The site on this SnoaL-like domain-containing protein from Sphingomonadaceae poses a problem of mixed chemistry. Aromatic and aliphatic side chains lie among glutamates, serines, an asparagine and a helical stretch where glycines leave the backbone exposed. A binder has to cover the greasy parts without stranding the polar groups away from water. The binder here is a 115-residue nanobody. All structures and effects described below come from a structural model, so they are plausible predictions that no experiment has checked.

The target sequence is: MALEWVADFFRDADTVKIDNLAKWFADDIDLRFANNPAIRDKQTAVEVMGGFYSSIAGMKHEPVHMYAAGDDDTASQYAIVTYTRHDGRDVPLPVSSLLHRNAAGQLDKLWIYIDIAPLYAEATA

The starting nanobody is: QVQLVESGGALVQPGGSLRLSCAASGFNVKFWLMRWYRQAPGKEREWVAGMLGFFGVISYEDSVKGRFTISRDDARNTVYLQMNSLKPEDTAVYYCNVEKGSDYWGQGTQVTVSS

Backbone model:
């Protein structure tokens, strides 16, 4: 069972550098982030994730459960992800991700289930 | 190249309304964290409202909640700040901001609330 590529992906994602994330994306990636409409082209997916990355100062995935389908190209991960805000606060959130890689080893599915509202809550609230 | 141009600032009476516009070029406002700030004379620039539009995230500074509304028009690549029930303490230069690798700012637009 080779879940190593999933760990490699999230290590690259945790750099919060869009080029490190974007190298994983297939041209026809199906990106889903929270309840937003699906993004089905690489250029738009990179822009969307770039915008998200610009809104945080840091990110660290700590996996709790990792599962693979029988072909090891479909995986899911439940993690506690600690986001660091630009004001320096850490916000740990539960995040569930579903991933699929194509024959070239690139992601053609990245489905991220998260409630990001606490990440943007005001300090005085 | 990232550019932000604010407009719509004016002199208004207390209780009045204005809509500020931030016309953006060089990026798509829908996908980036867009913010309004304001700076009163002799004061530090302070955050007013923010929007991460694609993700449906909108937030406001407490003193403007219920009076100000941030919105966007994707076809015009423009962010708005609708300001209602204006008070003299809202008098400031209002700035549009985007955080895209670094902070980018517009030139600002003057809002004056005076009787």
């Amino acid at each position: 069972m080779a879940l190593e590529w999933v760990a490699d992906f999230f290590r690259d994602a945790d750099t919060v550098k869009i080029d490190n994330l974007a190298k994983w994306f297939a041209d026809d990636i199906d990106l889903r982030f929270a309840n937003n409409p699906a993004i089905r082209d690489k250029q738009t997916a990179v822009e969307v994730m770039g915008g998200f990355y610009s809104s945080i100062a840091g990110m660290k995935h700590e996996p709790v459960h990792m599962y693979a389908a029988g072909d090891d190209d479909t995986a899911s991960q439940y993690a506690i992800v600690t986001y660091t805000r630009h004001d320096g606060r850490d916000v740990p959130l539960p995040v569930s991700s579903l991933l699929h890689r194509n024959a070239a080893g690139q992601l053609d599915k990245l489905w991220i289930y998260i409630d990001i509202a606490p990440l943007y809550a005001e300090a005085t609230a | 190249q990232v550019q932000l141009v604010e407009s719509g600032g004016a002199l208004v009476q207390p209780g009045g309304s204005l809509r500020l516009s931030c016309a953006a070029s060089g990026f798509n406002v829908k996908f980036w964290l867009m913010r309004w700030y304001r700076q009163a004379p002799g004061k530090e620039r302070e955050w007013v409202a923010g929007m991460l539009g694609f993700f449906g995230v909108i937030s406001y500074e407490d003193s403007v909640k219920g009076r100000f509304t941030i919105s966007r028009d994707d076809a015009r690549n423009t962010v708005y700040l609708q300001m209602n029930s204006l008070k003299p303490e809202d008098t400031a230069v209002y700035y549009c901001n985007v955080e895209k690798g670094s902070d980018y700012w517009g030139q600002g637009t003057q809002v004056t609330v005076s009787s």

Numbering runs sequentially along each chain and follows no antibody scheme. At the start, the binder's CDR1 lies along a target helix: N28 makes a backbone hydrogen bond to target E47, while binder F31, W32 and L33 cover the stretch from target T44 to S55. In CDR2, binder F54 meets target N36, I39 and V48, binder F55 sits among target F33, V48, F52 and I116, and binder L52 and V57 lean on target Y120. From CDR3, E99 hydrogen-bonds to target S54 and H86. This design is the current lead until a variant beats it.

The first variant carries F55L in CDR2, and predicted affinity falls. Leucine keeps target F33 and I116 and picks up Y120, but loses V48 and F52. Both side chains are hydrophobic, so the difference probably lies in the reach and flat face of the ring.

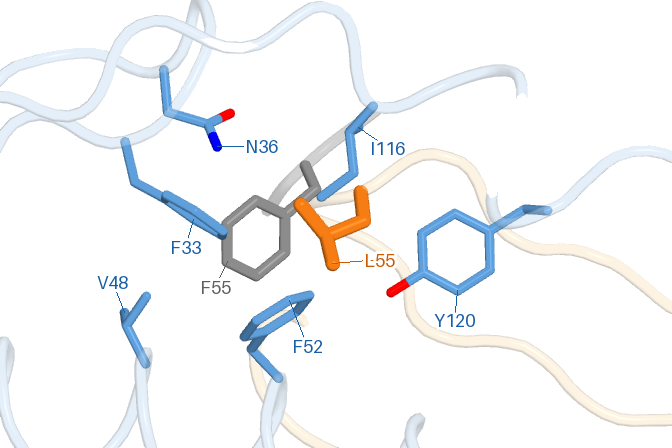
Binder F55L, with the old side chain in gray, the new one in orange, and target residues including F33, V48, F52 and I116 in blue. Here and below, any dashes link polar atoms that lie close in one sampled model; the text goes by what most predictions agree on, which may be fewer bonds.

Combining W32R and L33Y in CDR1 with F55Y gives a variant predicted to bind more weakly. The model cannot place it reliably, so there are no new contacts to read. The tryptophan it removes covers target G50, G51 and S54, and the new hydroxyl at binder 55 may be unwelcome among hydrophobic neighbors, but no single mutation can be blamed.

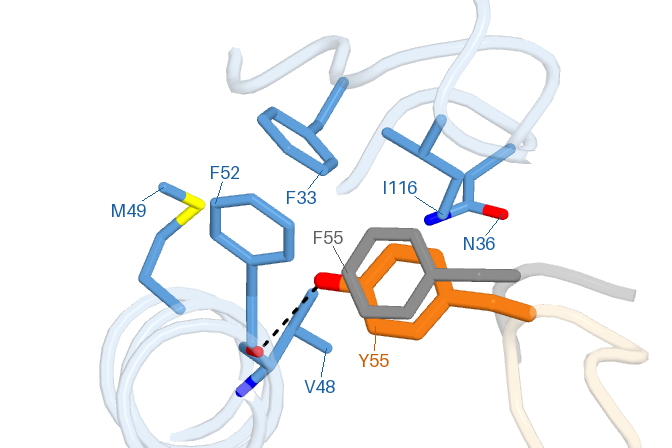
Binder F55Y with target F33, V48, M49, F52 and I116.

With F27Y, L52T and E99K, one in each CDR, predicted affinity falls sharply. No dependable complex emerges. In the current lead, binder F27 only grazes target E47, L52 rests on target Y120, and E99 bonds to target S54 and H86. Reduced packing or the charge reversal could each contribute.

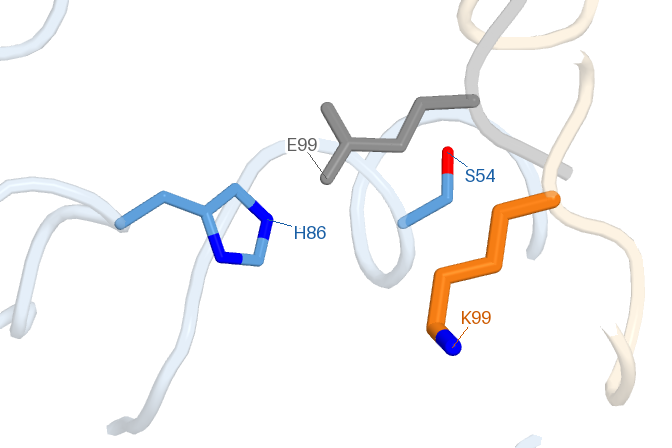
Binder E99K with target S54 and H86.

The set L33G, F55M and S59N is strongly disfavored by the calculation, and its position on the target is uncertain. Glycine removes the side chain that meets target S55, and methionine puts a flexible chain where a rigid ring meets the hydrophobic cluster. Binder S59 has little contact to lose, though its share cannot be separated out.

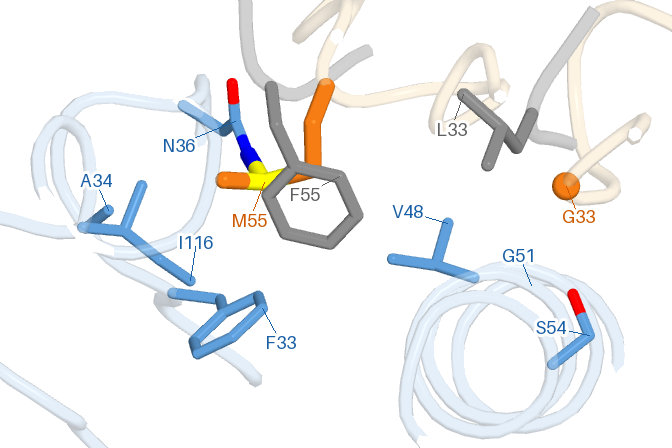
Binder F55M and L33G with target F33, V48, G51, S54 and I116.

With F27L, F54Y and E99N together, predicted affinity rises, and this variant becomes the current lead. Binder Y54 keeps the packing on target N36, I39 and V48 and adds a hydrogen bond to the backbone of P37. Binder L27 has no stable contact, and N99 gives up the glutamate's hydrogen bonds and merely brushes target S54. The tyrosine is the most visible gain, suiting a spot where hydrophobic side chains border a loop, but the mutations are not tested apart.

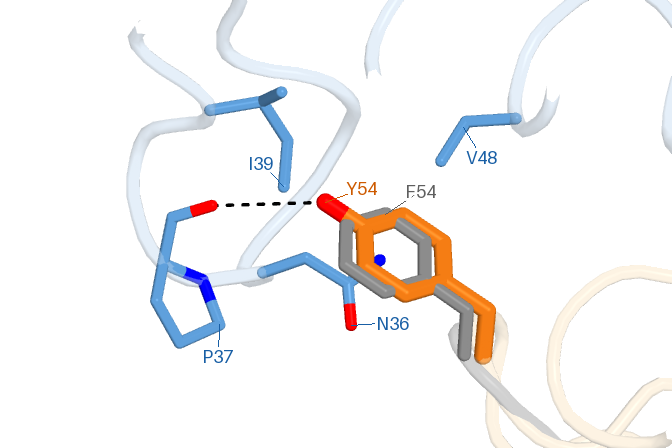
Binder F54Y with target N36, P37, I39 and V48.

A variant bearing F31G, Y54A and F55R is far less likely to bind, by the model, which finds no convincing placement for it. It strips away the rings that cover target T44, E47 and V48, the loop around N36, and the cluster around F33. That loss of surface, with a charge added at a hydrophobic spot, plausibly accounts for the result.

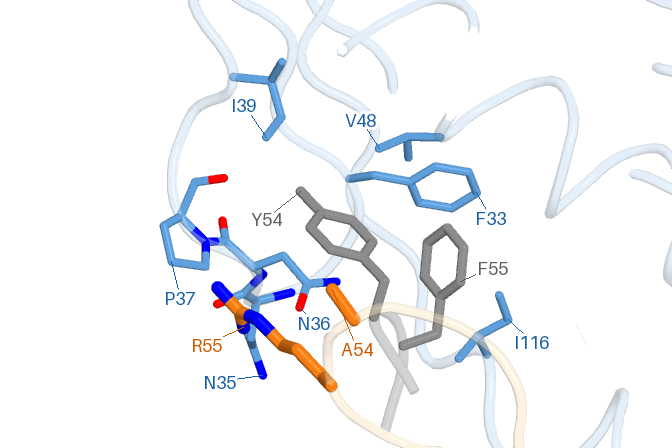
Binder F55R and Y54A, laid onto the earlier design's pose, with target F33, N36, I39, V48 and I116.

Y54V alone lowers predicted affinity. Valine still touches target V48 and makes a backbone hydrogen bond to N36, but the packing on N36 and I39 and the bond to P37 are gone. Binder F55, V57 and N99 gain contacts with target N36, I116 and S54 respectively, apparently too little to replace the ring.

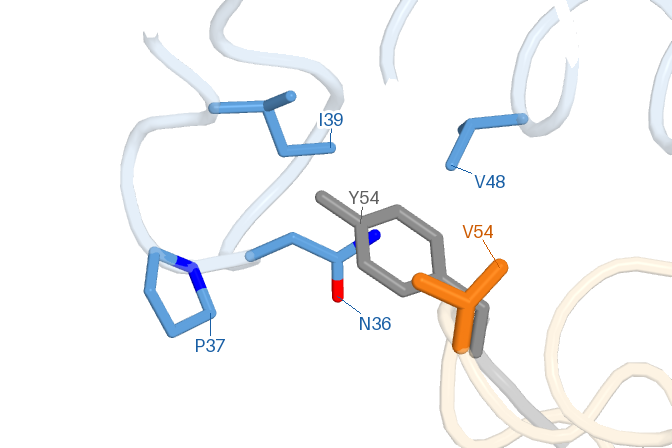
Binder Y54V with target N36, P37, I39 and V48.

Y54K, at the same position, is predicted to bind much more weakly. The model settles on no clear arrangement. A likely reason is that lysine lacks the tyrosine's flat surface and brings a charge that is costly to bury beside target I39 and V48.

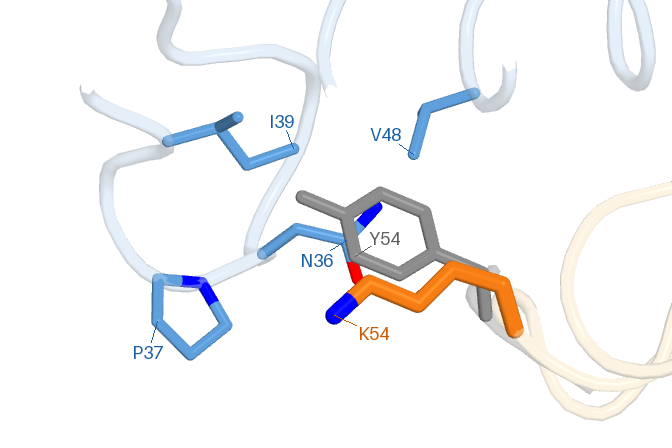
Binder Y54K with target N36, P37, I39 and V48.

N28R, F55N and S59K together leave predicted affinity about unchanged, so the current lead stays. Binder N28 by now only skims target E47, whereas R28 forms a salt bridge and a backbone hydrogen bond with it and also bonds to target T44. Binder K59 reaches the backbone of target Y120 and A121, though it approaches the like charge of R85. Binder N55 bonds to target N36 and keeps I116, but loses F33, V48 and F52. Packing by binder W32 and L52 shifts too. The new polar contacts may be offsetting the loss of the ring.

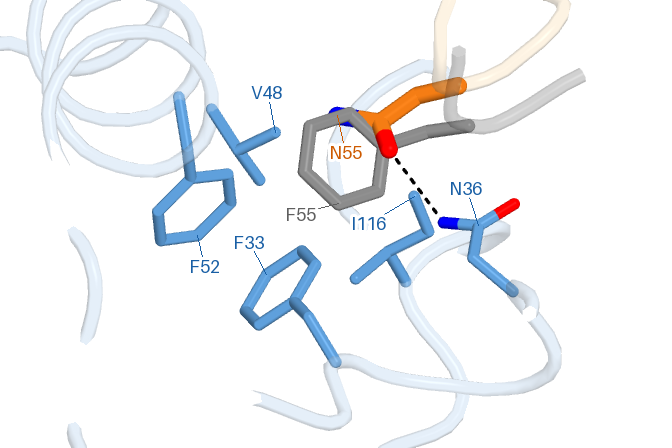
Binder F55N with target F33, N36, V48, F52 and I116.

The CDR1 mutation N28T is favored by the calculation and joins the current lead. In place of the asparagine's glancing contact, threonine hydrogen-bonds to target E47 through both its backbone and its side chain. A hydroxyl close to the main chain is well placed to help hold a carboxylate, which seems to outweigh binder F55 slipping off target V48.

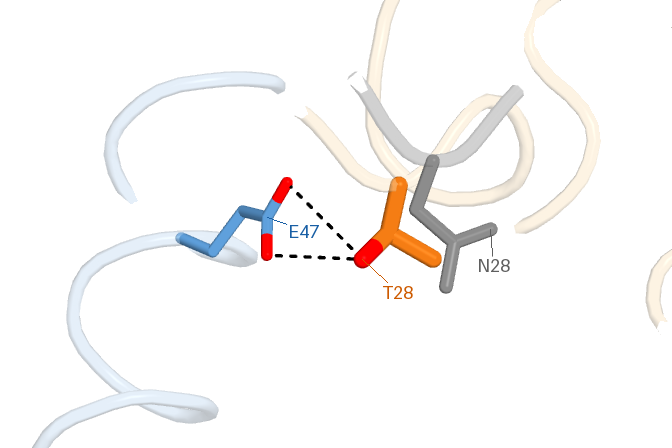
Binder N28T with target E47.

Predicted affinity falls steeply with Y54E. In the current lead the tyrosine lies against target N36 and V48. Glutamate touches and hydrogen-bonds to N36 but leaves V48, and binder T28 loses a hydrogen bond to target E47. Since lysine also fares badly, this partly hydrophobic spot appears to resist charge of either sign.

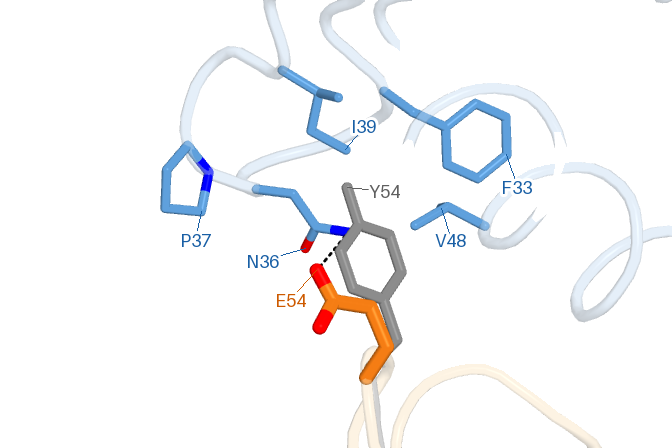
Binder Y54E with target F33, N36, I39 and V48.

The F55I variant is predicted to bind more weakly. Isoleucine retains target F33 and I116 and trades F52 for Y120, much as leucine does. A branched aliphatic chain seems unable to reach as far into the target's aromatic cluster as phenylalanine.

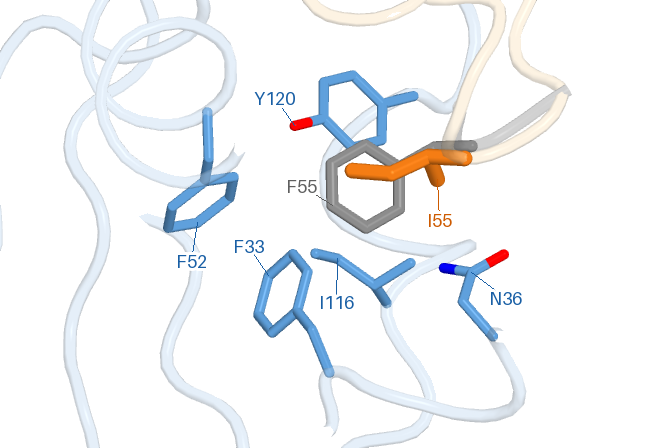
Binder F55I with target F33, F52, I116 and Y120.

L33Q in CDR1 makes the nanobody more likely to bind, by the model, and is carried forward. The leucine has no persistent contact in the current lead, and glutamine only brushes target S55, so the contacts do not explain the gain. A polar side chain may simply be more comfortable at this edge of the interface.

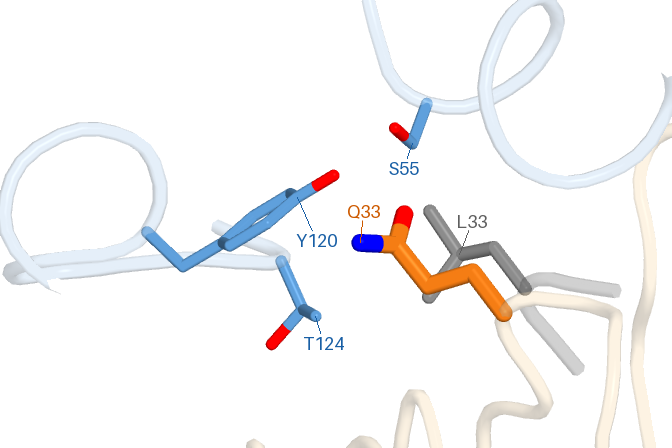
Binder L33Q with target S55, Y120 and T124.

The CDR2 combination L52V, V57A and S59I is disfavored by the calculation. The smaller side chains at binder 52 and 57 both still touch target Y120, and I59 adds packing on target Y120 and E122. The list of partners therefore does not account for the drop, although the shortened side chains may cover the tyrosine less fully.

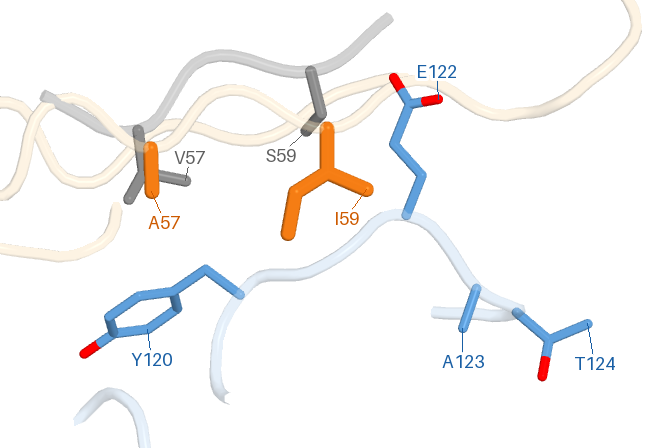
Binder S59I and V57A with target Y120, E122, A123 and T124.

With L52Y, the nanobody is predicted to bind more tightly, and the mutation enters the current lead. Leucine meets only target Y120. Tyrosine keeps that contact, adds target S55, and hydrogen-bonds to the backbone of target G51 and F52. Binder Q33 also settles against target S55. The longer ring seems to span the gap from Y120 to the target helix, delivering its hydroxyl where a glycine leaves the backbone accessible.

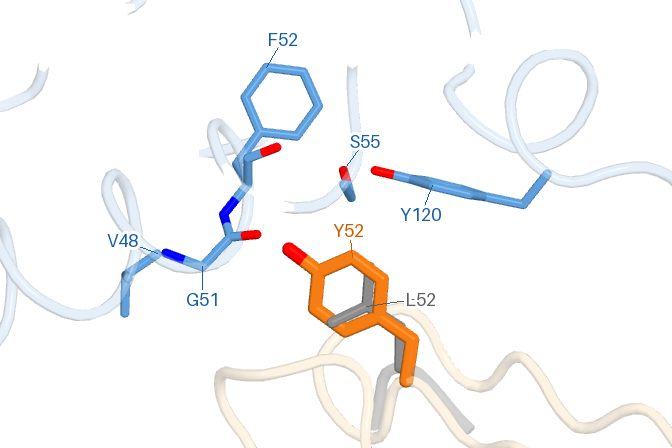
Binder L52Y with target G51, F52, S55 and Y120.

On this background, F55V lowers predicted affinity. The phenylalanine now contacts target F33, F52, I116 and Y120, and valine holds only I116 and Y120. It is presumably too short to reach either of the target's phenylalanines.

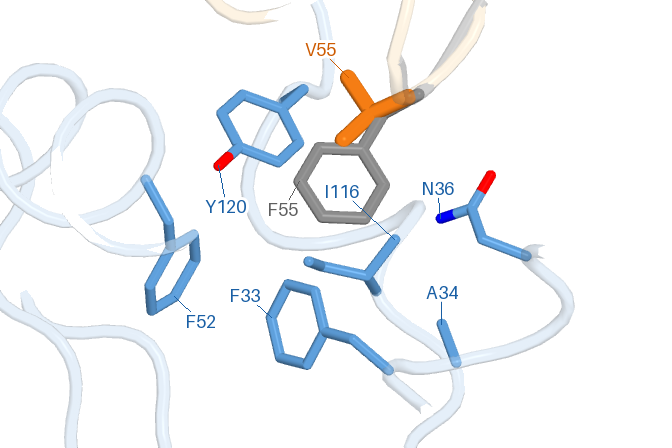
Binder F55V with target F33, F52, I116 and Y120.

F55L, tried again in the current lead, is predicted to bind more weakly. Leucine keeps target F33, I116 and Y120 but misses F52. The same loss on two backgrounds supports the idea that reaching target F52 is part of the ring's value.

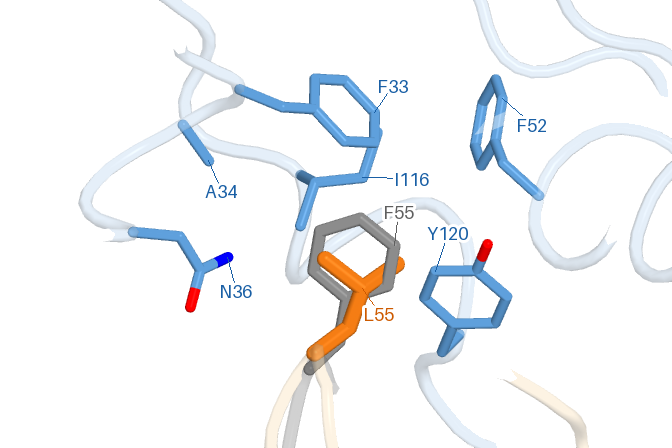
Binder F55L with target F33, F52, I116 and Y120.

Y54Q leaves the nanobody less likely to bind, by the model. Here the tyrosine rests against target F33, N36 and V48, with a backbone hydrogen bond to N36. Glutamine bonds to target N36 and the backbone of V48 but supplies none of that packing. Hydrogen bonds alone appear to be a poor exchange for the ring.

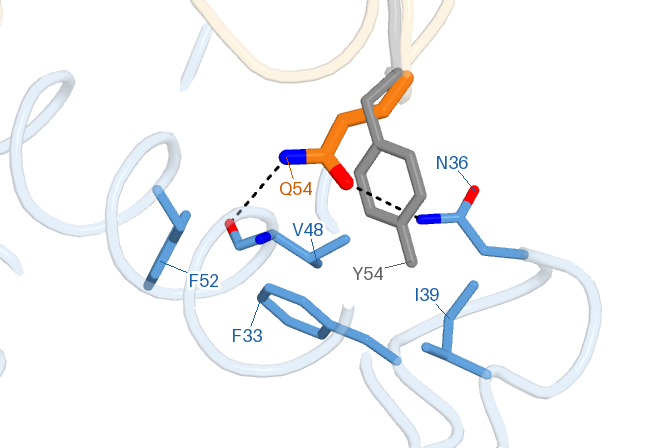
Binder Y54Q with target F33, N36, I39 and V48.

With L27R in CDR1, predicted affinity falls sharply, and the model gives no trustworthy complex. The leucine hardly meets target E47, so lost contacts do not explain this. It may instead support the shape of CDR1, a job that phenylalanine could also do and arginine might not.

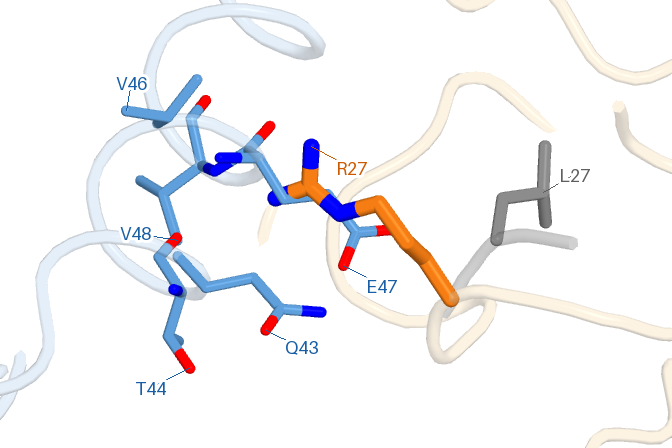
Binder L27R, laid onto the earlier design's pose, with target Q43, T44, V46, E47 and V48.

The best design overall is the lead established by L52Y, which carries F27L, N28T, L33Q, L52Y, F54Y and E99N. It is predicted to bind far more tightly than the starting nanobody, and the model is confident about its interface.

Its sequence is: QVQLVESGGALVQPGGSLRLSCAASGLTVKFWQMRWYRQAPGKEREWVAGMYGYFGVISYEDSVKGRFTISRDDARNTVYLQMNSLKPEDTAVYYCNVNKGSDYWGQGTQVTVSS

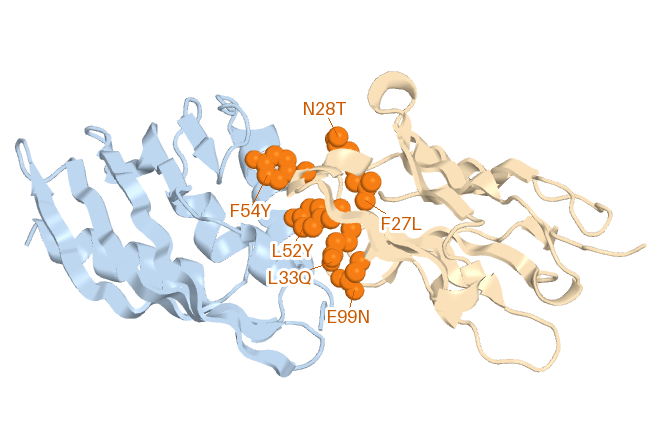
The whole final complex, with the target in pale blue, the binder in pale orange, and the side chains that differ from the start as orange spheres.

Against this target, the predictions favor an aromatic CDR2. Binder position 55 does best with phenylalanine, set among target F33, F52, I116 and Y120. Position 54 favors a ring against target N36 and V48, with tyrosine in the best design. Position 52 favors a tyrosine that rests on target Y120 while bonding to the helix backbone. In CDR1, the calculation prefers threonine at 28 to engage target E47 and glutamine at 33 beside target S55. Binder F31 and W32 cover the helix and V57 touches target Y120, although these are mutated only in combinations and their individual worth is less certain.

The predictions argue against charge at binder 54, arginine at 27, and swapping the rings for valine or glutamine at 54 or for branched aliphatic side chains at 55. The only variant that loses binder F55 without a predicted cost also gains polar contacts elsewhere, and it merely breaks even. On the whole, the model favors hydrogen bonds that are added while the aromatic packing stays in place.